Scientist: An exposed β-strand offers backbone groups to pair with, but here they lie among charged and greasy side chains. How does a 67-residue minibinder meet that mix on YigI, the medium/long-chain acyl-CoA thioesterase from Pseudomonadota?

The target is: MKLQPVNPNYKSLVRKSFAKQGLMGHIGAELITIRPGFSEIHLPYCNSVSQQHGLFHGGVTASILDTAGGYAGLSLFDADDGVLTVEFKVNLIAPAMGDDLIARGEVVKYGKSLTVTRGEAIVIKNGVKTPCAIMQQTLMRIVDQPDVTG

The starting binder is: SELEEALKYFDDDDVEALRILLEEPKRIDEAFEKGGIKSVTITVRNFGEPEKPFKILFEALYAEIFN

The predicted pose of the binder on its target:
Amino acid sequence: MKLQPVNPNYKSLVRKSFAKQGLMGHIGAELITIRPGFSEIHLPYCNSVSQQHGLFHGGVTASILDTAGGYAGLSLFDADDGVLTVEFKVNLIAPAMGDDLIARGEVVKYGKSLTVTRGEAIVIKNGVKTPCAIMQQTLMRIVDQPDVTG
Amino acid sequence: SELEEALKYFDDDDVEALRILLEEPKRIDEAFEKGGIKSVTITVRNFGEPEKPFKILFEALYAEIFN
């Protein structure tokens, strides 16, 4: 699907919003791709993001999927709009064992107020990629609220 | 009705998007079950007061699709 951004400065807006996220900074997540209706987040493995058996924690995987979907949606919004996740569902489908975790989010359908996204998380070990989670998500577009931008 | 008032906040594309969202997880879970694939599911829903029109629409469509 070829999507056209309303805001020509959407990349800068999204990257500024990502930089403000305390959680993404805390875990070492990086926004590596942003296109209209699509985003991709990279998380290097470290002990602080692990669960008790040395895998990427399922909650961390869910968090970067939620964030990737959110920015996929935000990339299509007006400059002063905010984004809020109103629900999402993640299936953890394989052990997340590896050195790097990639979360991808893409817009599936949207209207005036709602945006539905899909996500996929892929763990990379020694160059081998394994899908480890999938997501479906609904975002709400927030307008005319100065405290809820980005 | 409450639904009629809630629908004032949403256009036809919003409703179609939510139908896709509600139907897709059902198809995915059924496919995993038929294929013998086990997964752990995490679901997060935030239906607070600022999102009340969304909650009303969500519940109406949920009832239509699953009842």
């Amino acid at each position: 699907m070829k999507l056209q951004p309303v805001n020509p400065n959407y990349k800068s807006l999204v990257r500024k919003s990502f930089a403000k996220q305390g959680l993404m900074g805390h875990i070492g997540a990086e926004l590596i791709t942003i296109r209209p209706g699509f985003s991709e987040i990279h998380l290097p493995y470290c002990n602080s993001v692990s669960q008790q058996h040395g895998l990427f924690h399922g909650g961390v995987t869910a968090s970067i999927l939620d964030t990737a979907g959110g920015y996929a949606g935000l990339s299509l919004f007006d400059a002063d709009d905010g984004v809020l996740t109103v629900e999402f569902k993640v299936n953890l489908i394989a052990p997340a064992m590896g050195d790097d975790l990639i979360a991808r989010g893409e817009v599936v359908k949207y209207g005036k107020s709602l945006t539905v996204t899909r996500g996929e998380a892929i763990v990379i070990k020694n160059g081998v990629k394994t899908p480890c989670a999938i997501m479906q998500q609904t975002l709400m577009r927030i307008v005319d609220q100065p405290d809820v931008t980005g | 009705s409450e639904l009629e008032e809630a629908l004032k906040y949403f256009d036809d594309d919003d409703v179609e998007a939510l139908r896709i969202l509600l139907e897709e997880p059902k198809r995915i879970d059924e496919a995993f079950e038929k294929g013998g694939i086990k997964s752990v599911t995490i679901t997060v829903r935030n239906f607070g007061e600022p999102e009340k029109p969304f909650k009303i629409l969500f519940e109406a469509l949920y009832a239509e699709i699953f009842n």

Colleague: It pairs its own strand with the target's, from Val86 to Leu92, and lays its second helix across the neighbouring sheet. The structures and binding effects are all predictions and may be mistaken. Each binder mutant is compared with the reference, the best design so far.

Scientist: Would a mutant with aspartate 14 to leucine and isoleucine 28 to methionine beat the starting design?

Colleague: Probably not; it should fall far short, and no reliable complex emerges. Asp14 hydrogen-bonds to the target backbone from Lys112 to Leu114, which a leucine side chain cannot do. That is a plausible cause, though Ile28, against the target's Ile134 and Gln136, changes too.

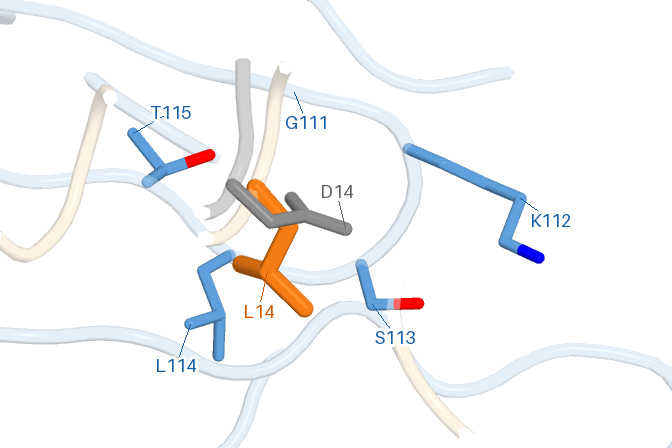
Aspartate 14 to leucine, overlaid on the earlier pose beside target Gly111 to Thr115, with the old side chain gray, the new orange and the target blue. Each close-up shows one of several predicted models, with close polar atoms joined by dashes; some don't hold up in repeat predictions, and the text doesn't count them.

Scientist: Might aspartate 13 to lysine with leucine 21 to asparagine bind more poorly?

Colleague: No; it should bind better, and it becomes the reference. Position 13 gives up a salt bridge to the target's Lys109. Asn21 keeps leucine's contact with target Val116 and adds hydrogen bonds to Thr138 and the Gln137 backbone. An amide may suit that partly polar patch, though neither mutation is tested alone.

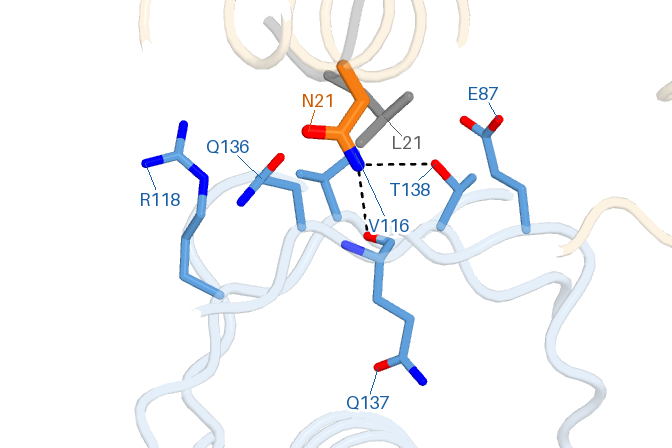
Leucine 21 to asparagine, near target Val116, Gln137 and Thr138.

Scientist: How would lysine 13 to glutamate with phenylalanine 32 to leucine change engagement?

Colleague: Predicted engagement is essentially unchanged. Glu13 restores the bridge to the target's Lys109, while the smaller Leu32 still touches its Asn91 and Ile93 but not Ile134. The effects may be small, or may cancel.

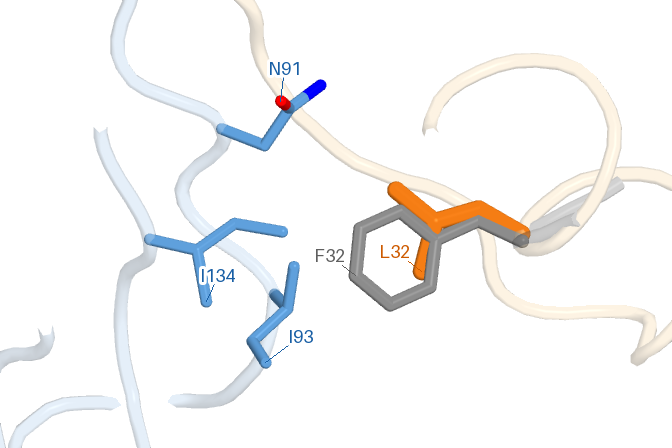
Phenylalanine 32 to leucine, near target Asn91, Ile93 and Ile134.

Scientist: Does asparagine 21 to glutamate with phenylalanine 54 to aspartate bind more tightly or more loosely?

Colleague: Far more loosely, by prediction, with no trustworthy placement. Phe54 covers the target's Val86, Glu87 and Leu114. The mutant removes that ring and puts acids near the target's Glu87, so lost packing and repulsion could both contribute.

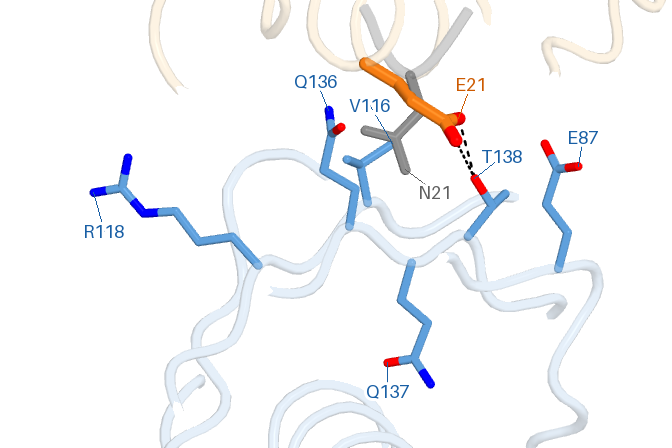
Asparagine 21 to glutamate, near target Glu87, Gln137 and Thr138.

Scientist: Briefly: tyrosine 9 to leucine, valine 40 to arginine, and binding?

Colleague: No real effect is expected. Position 9 keeps its hydrogen bond to the target's Ser113, and position 40 stays paired with its Leu92. Both use their backbone, which probably explains the tolerance.

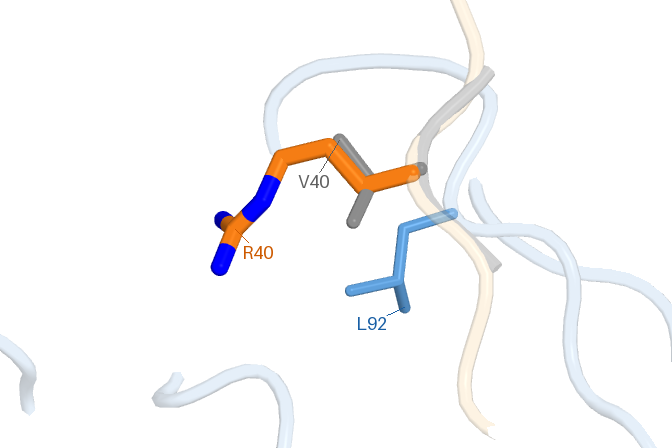
Valine 40 to arginine, beside target Leu92.

Scientist: Would lysine 13 to arginine outdo the reference?

Colleague: Probably not; they'd be even. Lysine grazes the target's Tyr110 and Gly111, while arginine rests against Gly111 and the binder's Asp11 loses that contact. Little seems to hinge on this side chain.

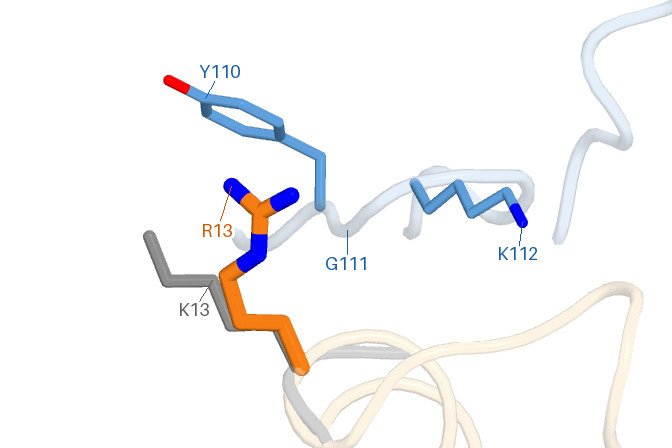
Lysine 13 to arginine, near target Tyr110, Gly111 and Lys112.

Scientist: Should aspartate 14 to threonine with isoleucine 42 to valine bind more poorly?

Colleague: Yes, much poorer binding is expected, and the binder's position becomes uncertain. Valine could still supply Ile42's backbone pairing with the target's Val90. Suspicion therefore falls on threonine, whose hydroxyl is an unlikely substitute for a carboxylate holding the target loop.

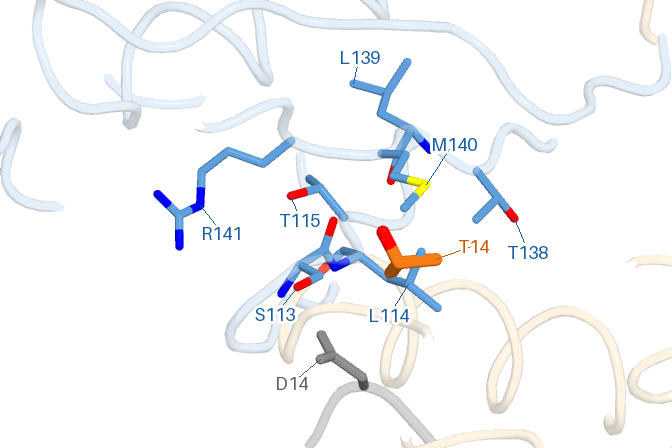
Aspartate 14 to threonine, overlaid on the earlier pose near target Ser113, Leu114 and Thr115.

Scientist: What would glutamate 24 to aspartate with serine 39 to valine do to engagement?

Colleague: They should leave it about the same. The shorter acid still bridges to the target's Arg118. Val39 trades serine's hydrogen bond to target Asn91 for packing against it, and still touches Ile93.

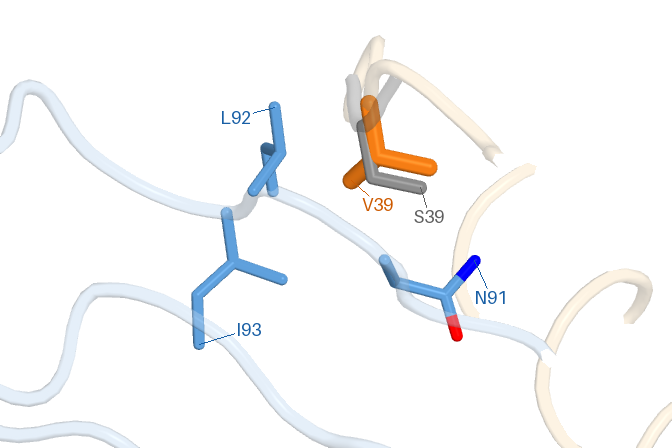
Serine 39 to valine, beside target Asn91, Leu92 and Ile93.

Scientist: Tighter or looser with aspartate 29 to phenylalanine and leucine 57 to alanine?

Colleague: Much looser, the prediction says, without a dependable complex. Phenylalanine cannot reproduce Asp29's salt bridge to the target's Lys89 or its hydrogen bond to Asn91. Leu57 only brushes target Leu114, but shrinking it might loosen the binder's own core.

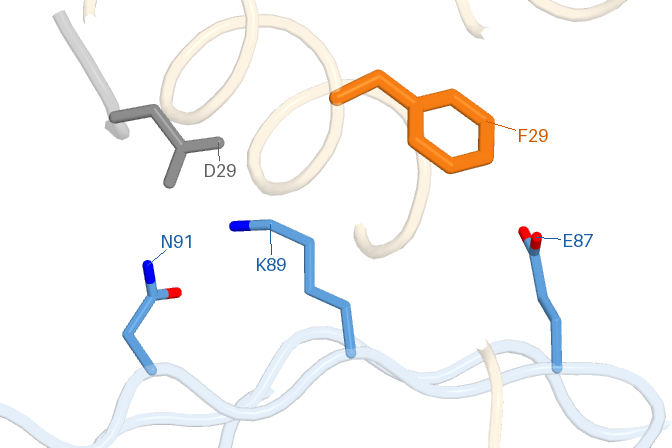
Aspartate 29 to phenylalanine, overlaid on the earlier pose near target Glu87, Lys89 and Asn91.

Scientist: In short, proline 25 to glutamine and binding?

Colleague: It improves predicted binding, and the mutant becomes the reference. Gln25 keeps proline's packing against the target's Lys89 and Gln136, and adds a hydrogen bond to Glu87 and a backbone one to Lys89. The binder's Asn21 now bonds to that glutamate instead of the target's Gln137. This network seems to outweigh the loss of the binder's Glu24 bridge to target Arg118.

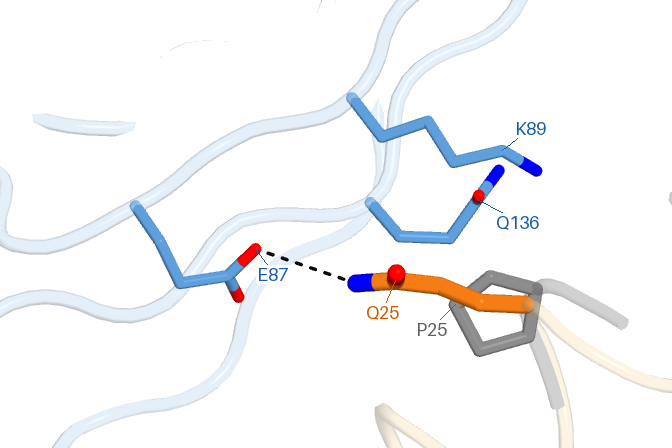
Proline 25 to glutamine, among target Glu87, Lys89 and Gln136.

Scientist: If leucine 18 to isoleucine with threonine 41 to histidine were built, would it beat the reference?

Colleague: Probably not; it should trail badly. Ile18 adds the target's Thr138 to its Leu114 contact, but His41 bonds to target Glu87 where threonine bonded to Asn91. The binder shifts, and its Val40 gains a backbone pairing with target Val90, suggesting the strand has slipped out of register.

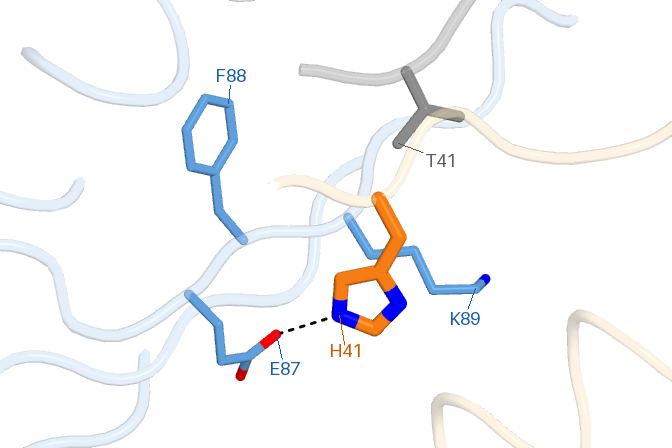
Threonine 41 to histidine near target Glu87, Phe88 and Lys89, with the old binder overlaid on the new pose.

Scientist: Might phenylalanine 58 to glutamine bind less well?

Colleague: Yes, poorer binding is expected. The ring lies against the target's Glu87. Glutamine hydrogen-bonds to it instead, while the binder's Asn21 and Gln25 lose their bonds to it. The new bond apparently comes at the network's expense.

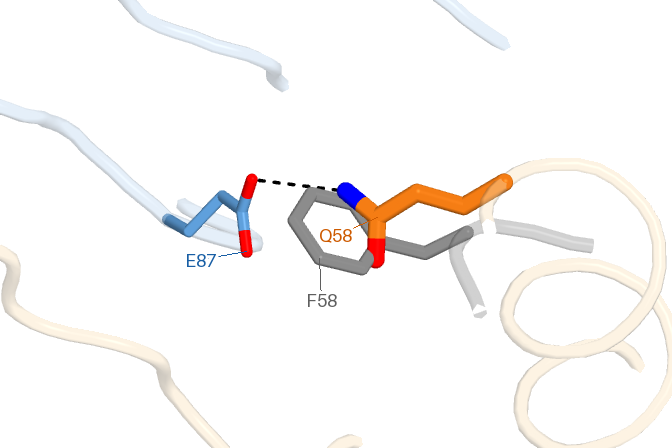
Phenylalanine 58 to glutamine, beside target Glu87.

Scientist: How would serine 39 to valine with glutamate 51 to phenylalanine alter engagement?

Colleague: They strengthen predicted engagement, giving a new reference. Glu51 touches the target's Leu84, whereas Phe51 spreads over Leu84, Val86 and Met140, a greasy patch suited to a ring. Val39 exchanges a hydrogen bond to target Asn91 for contact with Ile93. It appeared earlier in a neutral pair, so Phe51 is the likelier contributor, though it isn't isolated.

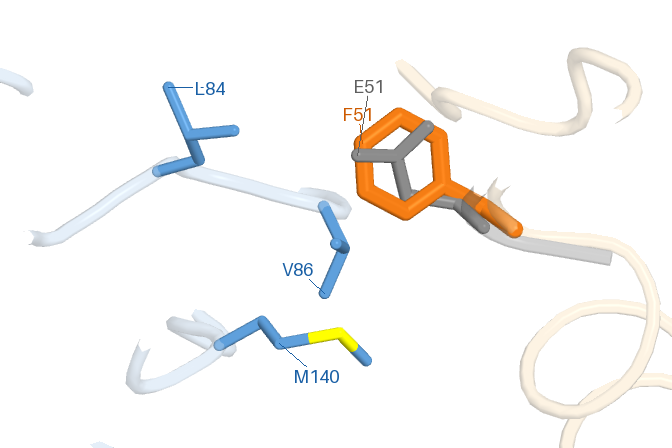
Glutamate 51 to phenylalanine, near target Leu84, Val86 and Met140.

Scientist: Is isoleucine 28 to asparagine tighter or looser?

Colleague: Neither; it should bind about as well. Asn28 keeps contact with the target's Ile134 but leaves Gln136. The binder's Glu24 picks up that contact and regains its bridge to target Arg118, perhaps compensating.

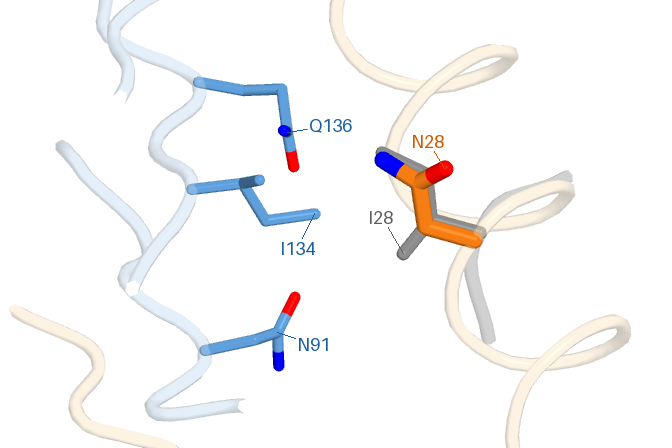
Isoleucine 28 to asparagine, near target Asn91, Ile134 and Gln136.

Scientist: Briefly: alanine 17 to methionine, leucine 18 to lysine, and binding?

Colleague: They impair it, by prediction. Met17 touches more of the target than alanine, from Lys109 to Val116. Lys18 swaps packing against target Leu114 for a salt bridge to Glu87 and a hydrogen bond to Thr138. The binder's Asn21 loses those same partners, so competition or crowding may outweigh the additions.

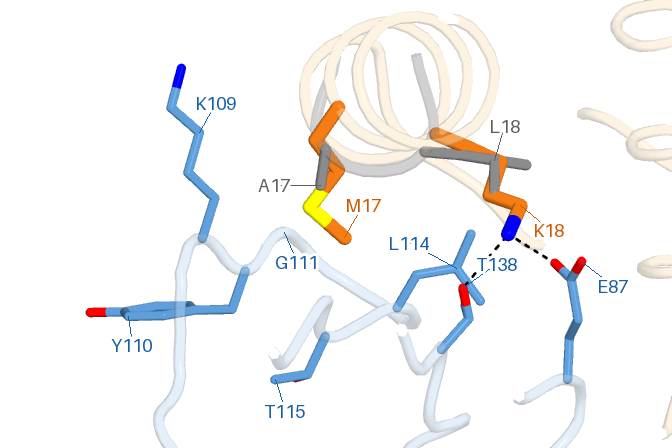
Alanine 17 to methionine and leucine 18 to lysine, near target Glu87, Lys109, Leu114 and Thr138.

Scientist: Would valine 40 to proline beat the reference?

Colleague: Probably not; they'd be level. Packing and backbone pairing with the target's Leu92 persist. Proline has no backbone NH, so its carbonyl presumably suffices at this end of the strand.

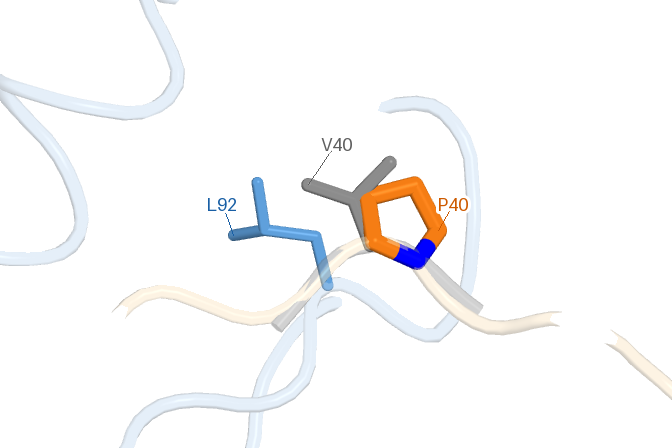
Valine 40 to proline, beside target Leu92.

Scientist: Could isoleucine 42 to proline with leucine 57 to phenylalanine bind more poorly?

Colleague: Yes, far poorer binding is expected. Pro42 retains backbone bonding to the target's Val90, and Phe57 makes fuller contact with Leu114, though the binder's Leu18, Phe32 and Val39 lose packing. The contacts hardly explain so large a drop. A mid-strand proline or a crowded core might strain the binder.

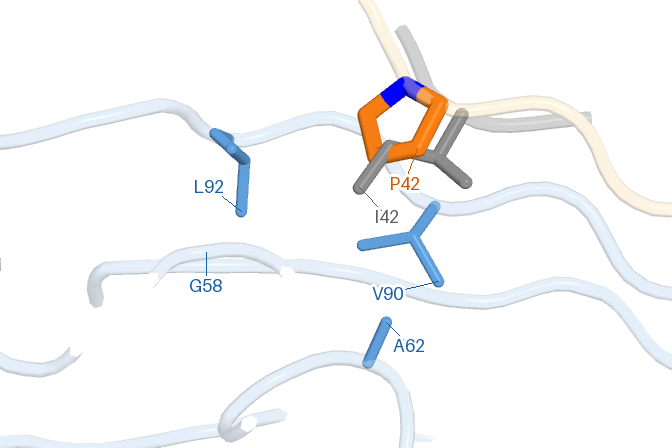
Isoleucine 42 to proline, near target Gly58, Ala62, Val90 and Leu92.

Scientist: What does aspartate 14 to glutamate do to engagement?

Colleague: It greatly weakens predicted engagement. Glutamate still bonds to the target backbone at Ser113 and Leu114, but misses Lys112, and the binder's Tyr9, Phe10 and Asp11 lose contacts with that loop. With the charge unchanged, this single mutation suggests that aspartate's short reach matters.

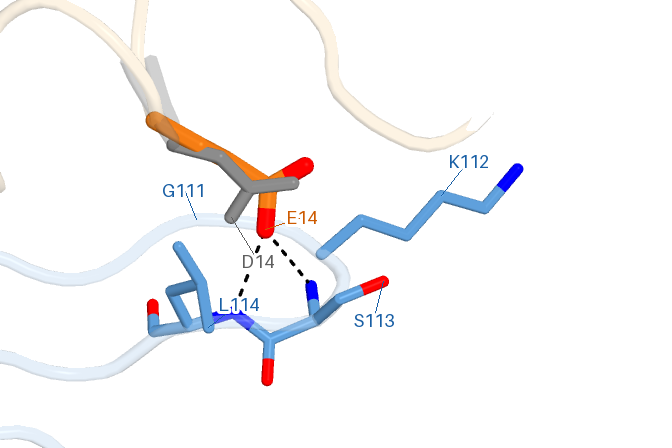
Aspartate 14 to glutamate, against target Gly111 to Leu114.

Scientist: Does glutamine 25 to glutamate with arginine 45 to aspartate bind more tightly or more loosely?

Colleague: Far more loosely, in the prediction. Glu25 loses glutamine's hydrogen bonds and sits close to the target's Glu87, which Asp45 also touches in place of arginine. Repulsion is a likely cause, though neither mutation can be blamed alone.

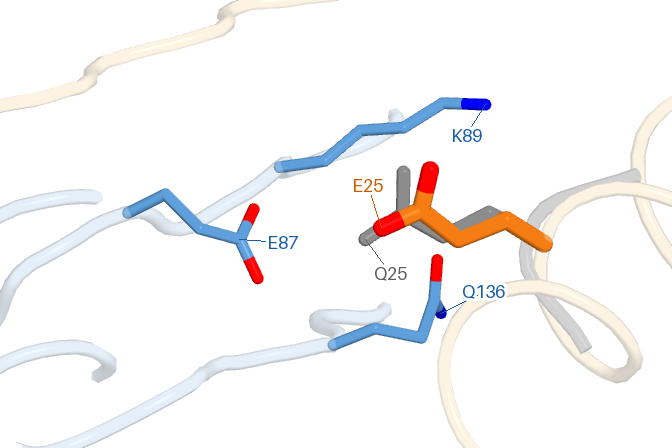
Glutamine 25 to glutamate, among target Glu87, Lys89 and Gln136.

Scientist: Which design comes out best overall?

Colleague: The one carrying Lys13, Asn21, Gln25, Val39 and Phe51, which is predicted to bind far better than the start.

Its sequence is: SELEEALKYFDDKDVEALRINLEEQKRIDEAFEKGGIKVVTITVRNFGEPFKPFKILFEALYAEIFN

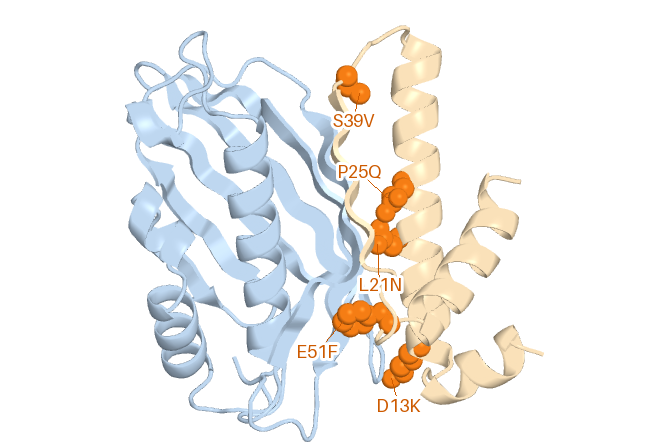
The final complex, with the target pale blue, the binder pale orange and side chains that differ from the start as orange spheres.

Scientist: So what does this target want from a binder?

Colleague: The predictions favor aspartate at binder position 14, holding the target backbone from Lys112 to Leu114, and a strand from 40 to 46 paired in register with the target's. They favor neutral amides at 21 and 25, bonding to the target's Glu87, with phenylalanine at 58 alongside. Aromatic rings at 51 and 54 appear to suit the target's greasy surface around Val86 and Met140. Binder Asp29 and Thr41, facing target Lys89 and Asn91, look worth keeping, though both change only in paired mutants. Binder positions 9, 13, 28 and 40 seem more forgiving.

The predictions argue against replacing the binder's Asp14, even with glutamate, and against placing acids near the target's Glu87. They also caution against a mid-strand proline, and against new polar contacts that take partners away from the binder's Asn21 and Gln25.